User: The target is a predicted phage recombinase of the RecA/RadA family from Pseudomonas, possibly just one domain of it. Where does my 91-residue minibinder sit on it?

Target: MATNYIEDGESLTLIAPAGGVVSGVPLAINTLMVVPLTTAAEGETFAGKPNGVWKLGCTAGLKAGVKVSLKAGALVADGTASSVPFGKLTADEAGGYAPALLIQQ

Starting binder: SRHVVLTARKDDIDVRVELRDDEATLTINRNGKEYVFTFKDLKDGEVLWGHSKELSVPARAKGDTVAFLIYDENEKRYLVRATKSGEIKLN

Predicted complex (target, then binder):
């Protein structure tokens, strides 16, 4: 076992930034995209998933397989200004929602 | 179930939250513009996105509390937590 091992990385232990975090609502810490498993206020520790498929709010018309980014708490077309890459849709957007696979860039 | 209407203000953002059974309505007033977000069938532990034109706001219910994440025009994040017991906090 390497002595510099910390954790498996399947779930990350993180500090909630300004504005806090809400369980199930993705956020970017710089370019690290995570989905919190717990709700936490600024400065508190939370567990965050760096992978998985998540049903999220999504702009209309995006199709399965396209790249998507996160802006203001919802999925938008990849390349949207001031957005952070999230991953790819696993099905078409419908009713303002889409399932998205979280893929770190 | 209780029906509460709560308001809070921070910076240039005014929020109004109405909680009723498994529904919530969030109204945001900012720079003279009003955005209304409706969340129906907001069940315990679930996350829903409310939509108003180009904006989307995620909300999650847990126990008697509903939490909303709001972004301002500079992408600053605000956490609104409102309870069916009549408390509201805007951070």
């Amino acid at each position: 076992m390497a002595t510099n091992y910390i954790e498996d990385g399947e779930s990350l232990t993180l500090i909630a930034p300004a504005g806090g975090v809400v369980s199930g609502v993705p956020l970017a810490i710089n370019t690290l995209m995570v989905v919190p498993l717990t709700t936490a206020a600024e400065g508190e520790t939370f567990a965050g998933k760096p992978n998985g498929v998540w049903k999220l709010g999504c702009t209309a018309g995006l199709k399965a397989g396209v790249k998507v980014s996160l802006k203001a708490g919802a999925l938008v077309a990849d390349g949207t200004a001031s957005s952070v890459p999230f991953g790819k849709l696993t099905a078409d957007e419908a009713g303002g929602y889409a399932p998205a696979l979280l893929i770190q860039q | 179930s209780r029906h509460v209407v709560l308001t809070a203000r921070k910076d240039d953002i005014d929020v109004r939250v109405e909680l009723r059974d498994d529904e919530a309505t969030l109204t945001i007033n900012r720079n003279g513009k009003e955005y209304v977000f409706t969340f129906k069938d907001l069940k315990d532990g679930e996350v829903l996105w409310g939509h108003s034109k180009e904006l989307s706001v995620p909300a999650r219910a847990k126990g008697d509390t509903v939490a909303f994440l709001i972004y301002d025009e500079n992408e600053k994040r605000y956490l609104v937590r409102a309870t069916k017991s009549g408390e509201i906090k805007l951070n």

Expert: It lays its strands against a patch of target loops and strands rich in small or nonpolar residues, including G19 to L27, A72, G73 and Y97. All structures here are computed, and every gain or loss is a judgement of a modelled interface rather than a measurement.

User: Call the best design so far the baseline, and make each mutant from it. What do the binder replacements A67→S and Y71→M do?

Expert: Binder A67 only grazes target V22, while Y71 rests on target A72 and G73. The prediction is essentially unchanged, so the baseline stays. Serine sits more firmly against V22, methionine keeps both of tyrosine's partners, and binder S56 adds a hydrogen bond to the target A72 backbone. These extra contacts bring no evident advantage.

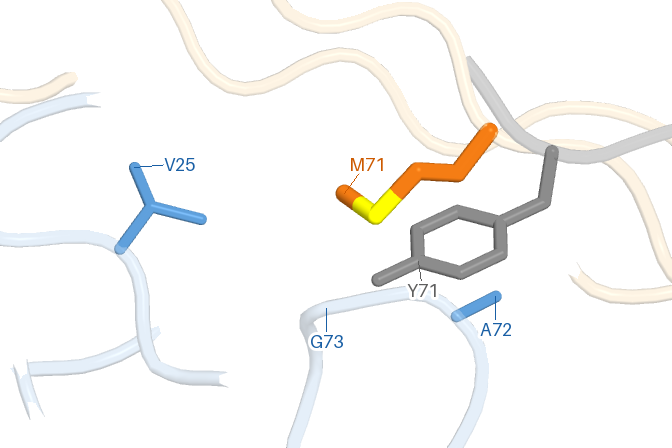
Binder Y71→M near target V25, A72 and G73, with the old side chain gray, the new one orange and target residues blue. Only one of the repeated predictions is pictured each time, with dashes for its possible hydrogen bonds; the text counts only contacts that most of the models share.

User: What about R60→H?

Expert: Binder R60 lies against target V22 and S23. This mutant is a predicted gain and becomes the baseline. Histidine keeps the S23 contact, while binder A67 settles against target V22 and binder L79 against target T39. A shorter side chain may let the neighbouring strands fit more closely.

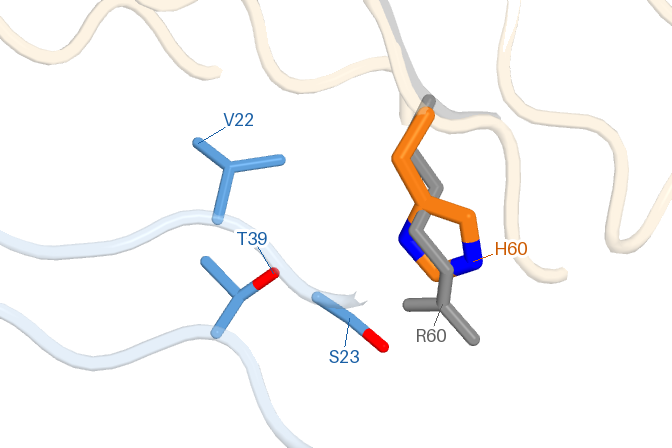
Binder R60→H beside target V22, S23 and T39.

User: And D44→E with G50→L?

Expert: Neither binder D44, in a loop, nor G50, in a strand, touches the target consistently. The pair brings a predicted gain, and both are carried forward. The new residues also lack steady contacts, but binder S56 hydrogen-bonds to the target A72 backbone, and binder H60 and R81 reach target V22 and T39, respectively. The effect seems indirect, and neither replacement can be credited alone.

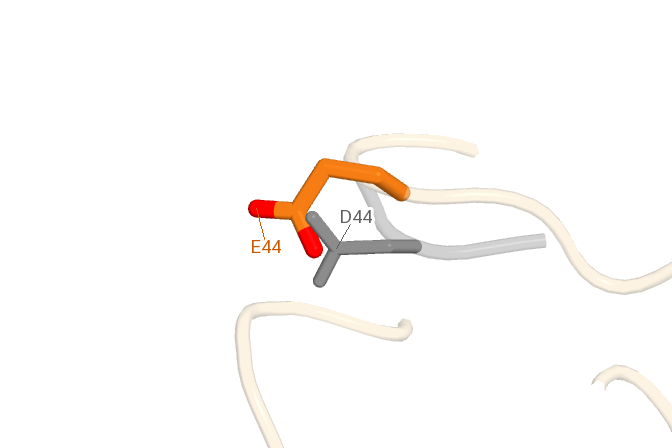
Binder D44→E, with no target residue near enough to show.

User: What happens with R81→Q?

Expert: Binder R81 leans on target T39. The predicted result is a tie, leaving the baseline in place. Glutamine makes the same contact, which suggests that it needs no positive charge.

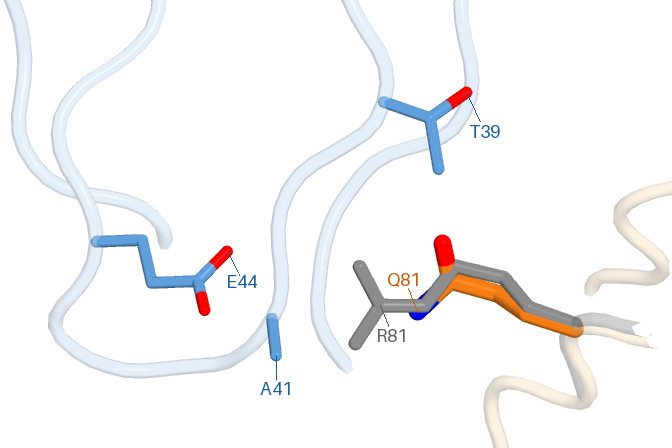
Binder R81→Q with target T39, A41 and E44.

User: How does Y71→F fare?

Expert: The binder's tyrosine covers target A72 and G73. There is no appreciable predicted change, and tyrosine stays. Phenylalanine covers the same pair, so the hydroxyl probably adds little to the packing against this loop.

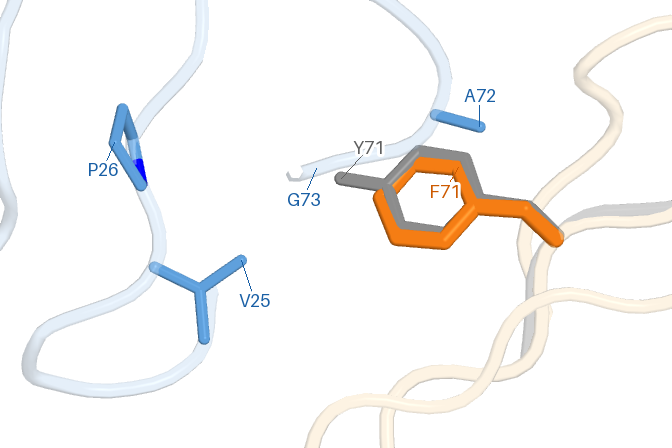
Binder Y71→F near target V25, P26, A72 and G73.

User: Suppose F68→R comes with Y71→M.

Expert: Binder F68 just brushes target V22, and Y71 sits on target A72 and G73. A large predicted loss follows. The mutant cannot be placed reliably on the target, so its contacts are unknown. Methionine is tolerated in the earlier pairing, which casts suspicion on arginine, perhaps because a charge in place of a nonpolar ring disturbs the binder's fold. No mutant tests it alone.

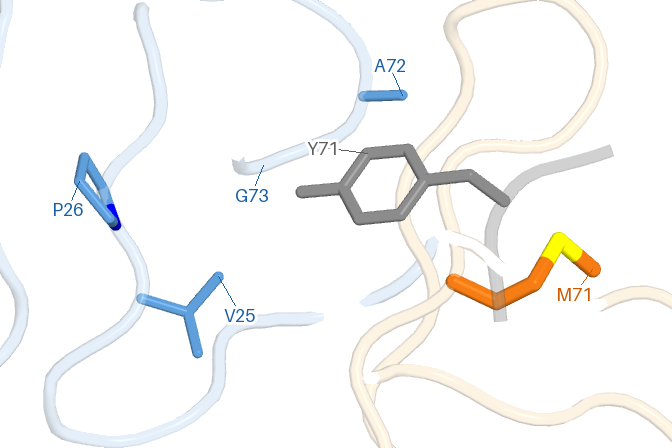
Binder Y71→M, overlaid on the baseline's pose, near target V25, P26, A72 and G73.

User: What about S56→E and E75→R?

Expert: Binder S56 and E75 both hydrogen-bond to the backbone of target A72, and E75 also presses against it. Together the replacements give a large predicted loss. The new glutamate touches A72 without that bond, and arginine bonds to target S82 instead. Losing both links to the loop's backbone is a plausible cause, though the two effects cannot be separated.

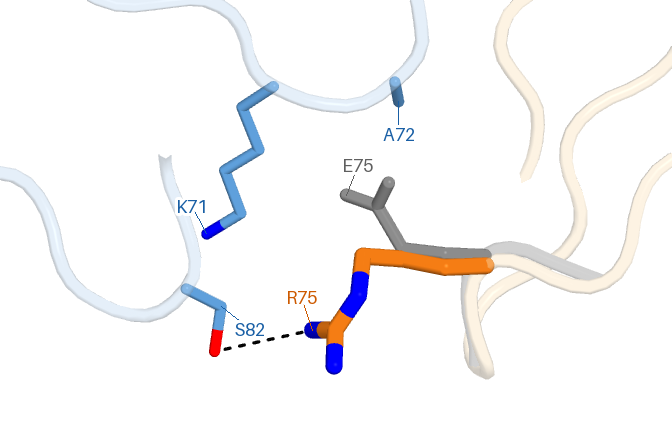
Binder E75→R with target K71, A72 and S82.

User: And H60→Y?

Expert: Binder H60 contacts target V22 and S23. Tyrosine produces a predicted loss. It keeps both partners, but binder W49 gives up its contacts with target L56 and G73, including a hydrogen bond, and meets target C58. The larger ring may shift the binder enough to unsettle another part of the interface.

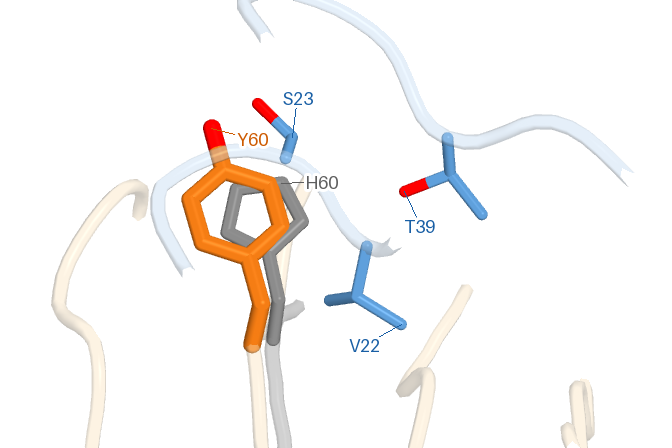
Binder H60→Y beside target V22, S23 and T39.

User: What comes of W49→V with P58→T?

Expert: Binder W49 spans target L56, G57, G73, A74 and Y97. Its side chain hydrogen-bonds to the G73 backbone, and its own backbone to Y97. Binder P58 rests on target V25. The predicted loss is large. Threonine still meets V25, but valine retains only the backbone bond. Binder L48 picks up target Y97, while binder S56 loses its bond to target A72. Valine is probably too small for this surface, although threonine may share the blame.

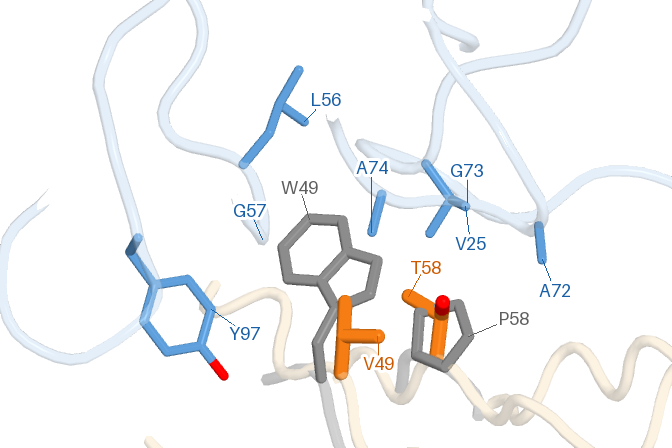
Binder W49→V and P58→T with target V25, L56, G57, G73, A74 and Y97.

User: How about L69→F?

Expert: Binder L69 touches target V22. This single replacement causes a large predicted loss, even though phenylalanine reaches target G20, V21, V22 and V25. The rigid ring may crowd a loop that leucine fits comfortably. Touching more residues need not mean fitting better.

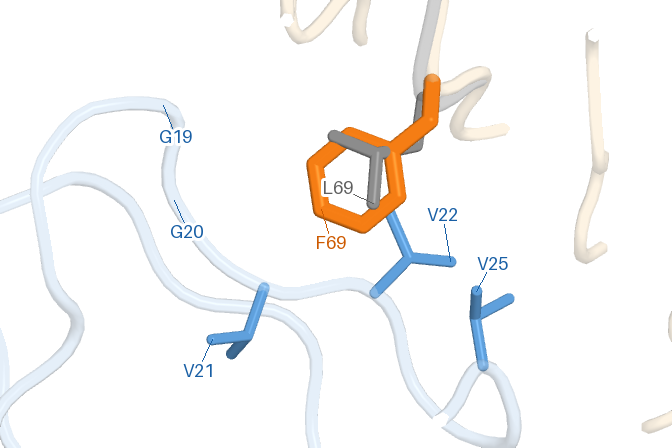
Binder L69→F beside target G19, G20, V21, V22 and V25.

User: What does W49→P do?

Expert: Binder W49 has its broad footprint, with hydrogen bonds to target G73 and Y97. The mutant shows a predicted loss. Proline touches only Y97 and makes neither bond, as might be expected of a small residue with no NH to donate. The contacts do not explain why the setback is milder than with valine and threonine.

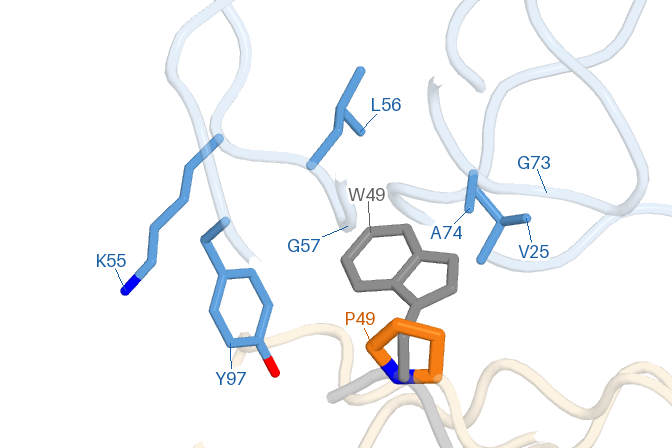
Binder W49→P near target L56, G57, G73, A74 and Y97.

User: And R77→L together with Y78→F?

Expert: Binder R77 hydrogen-bonds to the backbone of target A18 and G20 and lies along G19, which binder Y78 skims. The result is a predicted loss. Leucine has no lasting contact, and phenylalanine still only skims G19. Binder S56, L79 and R81 lose contacts too, though binder K76 now meets G19 and bonds to G20. Leucine's side chain cannot hydrogen-bond, and the lysine may compensate in part.

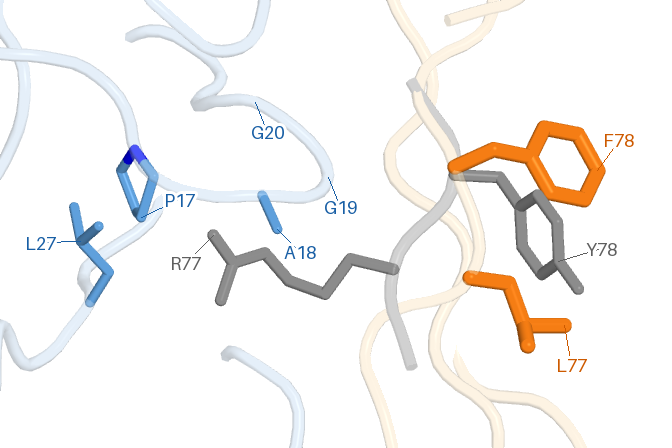
Binder R77→L and Y78→F with target P17, A18, G19, G20 and L27.

User: What about R77→G alone?

Expert: Binder R77 holds the target loop from A18 to G20. Removing its side chain gives a large predicted loss. Glycine hardly reaches G19, and binder W49, S56 and R81 shed contacts, although binder E75 gains a salt bridge to target K71. Arginine likely anchors the loop by donating hydrogen bonds to its exposed carbonyls. Glycine may also loosen the binder's strand.

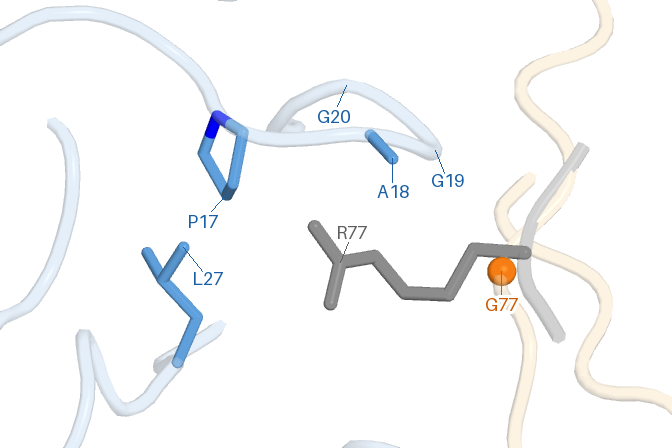
Binder R77→G with target P17, A18, G19, G20 and L27.

User: How do I13→M and H51→E fare?

Expert: In the baseline, neither binder strand residue has a stable target contact. The pair yields a predicted gain, making this mutant the baseline. Neither new side chain engages the target steadily, but binder E75 forms a salt bridge with target K71. That charge pairing may help, though the contacts do not reveal which replacement encourages it.

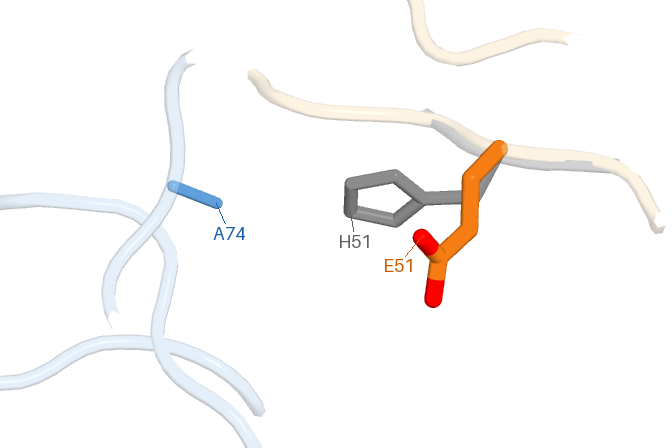
Binder H51→E near target A74.

User: What happens with P58→R and R77→M?

Expert: Binder P58 meets target V25, while R77 bonds to target A18 and G20 and touches G19. This is a large predicted loss, with no trustworthy placement from which to read contacts. Methionine cannot supply arginine's hydrogen bonds, and a long, charged residue may suit V25 poorly. Either or both could be responsible.

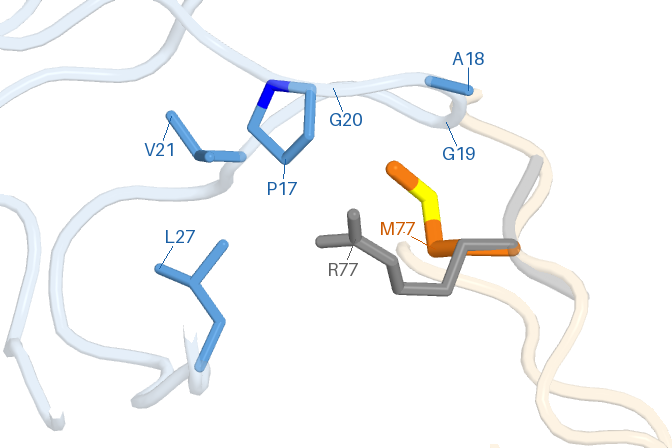
Binder R77→M, overlaid on the baseline's pose, near target A18, G19, G20 and L27.

User: And L69→Q with Y71→D?

Expert: Binder L69 sits against target V22, and Y71 against target A72 and G73. The prediction is a large loss. Glutamine makes only glancing contacts around V22, and aspartate keeps just A72. The salt bridge to target K71 disappears, as does binder R81's contact with target T39. Polar replacements probably pay a cost for shedding water against this largely nonpolar surface.

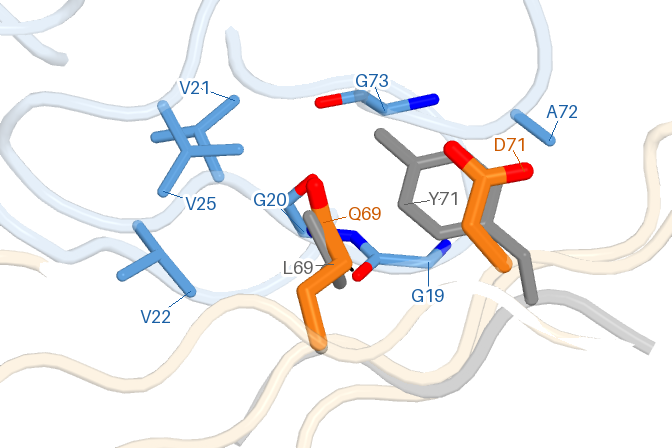
Binder L69→Q and Y71→D with target G20, V22, V25, A72 and G73.

User: What about W49→Y with Y71→F?

Expert: Binder W49 contacts target L56, G57, G73, A74 and Y97, and Y71 covers target A72 and G73. The mutant is predicted to be about level with the baseline, which is retained. Both new rings keep those partners, and tyrosine preserves the hydrogen bonds to G73 and Y97, although binder S56 loses its bond to A72. Another aromatic with a hydrogen-bond donor can apparently stand in for tryptophan.

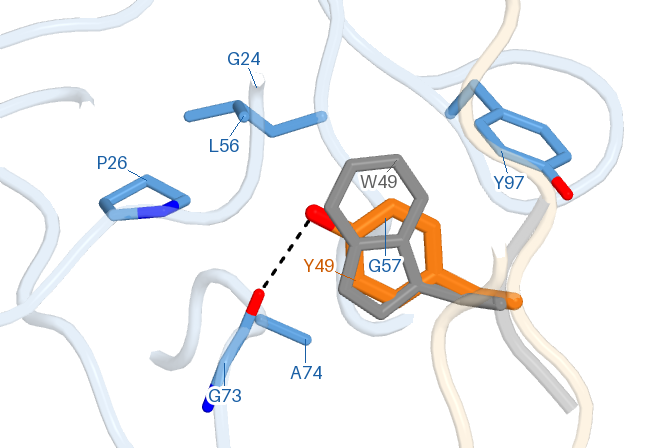
Binder W49→Y with target L56, G57, G73, A74 and Y97.

User: Which design is best overall, and what does this target want from a binder?

Expert: The best carries I13→M, D44→E, G50→L, H51→E and R60→H. It shows a large predicted gain over the start, and its interface is modelled with confidence.

Final binder: SRHVVLTARKDDMDVRVELRDDEATLTINRNGKEYVFTFKDLKEGEVLWLESKELSVPAHAKGDTVAFLIYDENEKRYLVRATKSGEIKLN

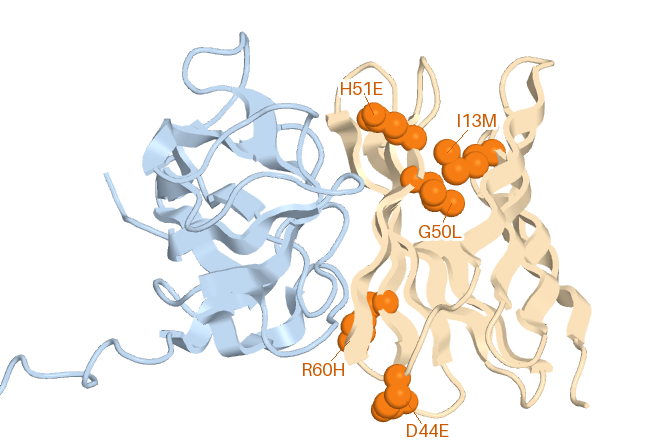
The whole final complex, with the target pale blue, the binder pale orange and side chains that differ from the start as orange spheres.

The predictions favor a binder that covers the target's small, nonpolar residues and hydrogen-bonds to its exposed loop backbone. At binder position 49, that means an aromatic with a donor, tryptophan or tyrosine, reaching target G73 and Y97. At position 77, it means arginine bonding to target A18 and G20.

Elsewhere on the binder, they favor leucine at 69 and histidine at 60 against target V22, and tyrosine, phenylalanine or perhaps methionine at 71 over target A72 and G73. Binder S56 and E75 are best kept together, facing target A72 and K71. Binder V47, P58, A67 and L79 supply further nonpolar packing, while position 81 accepts arginine or glutamine.

The predictions disfavor small residues at binder position 49, removing the arginine at 77, and bulkier rings at 60 or 69. On evidence from pairs alone, they also disfavor arginine at 58 or 68 and glutamine at 69 with aspartate at 71. Positions without steady target contacts deserve attention too, since replacements there can bring predicted gains.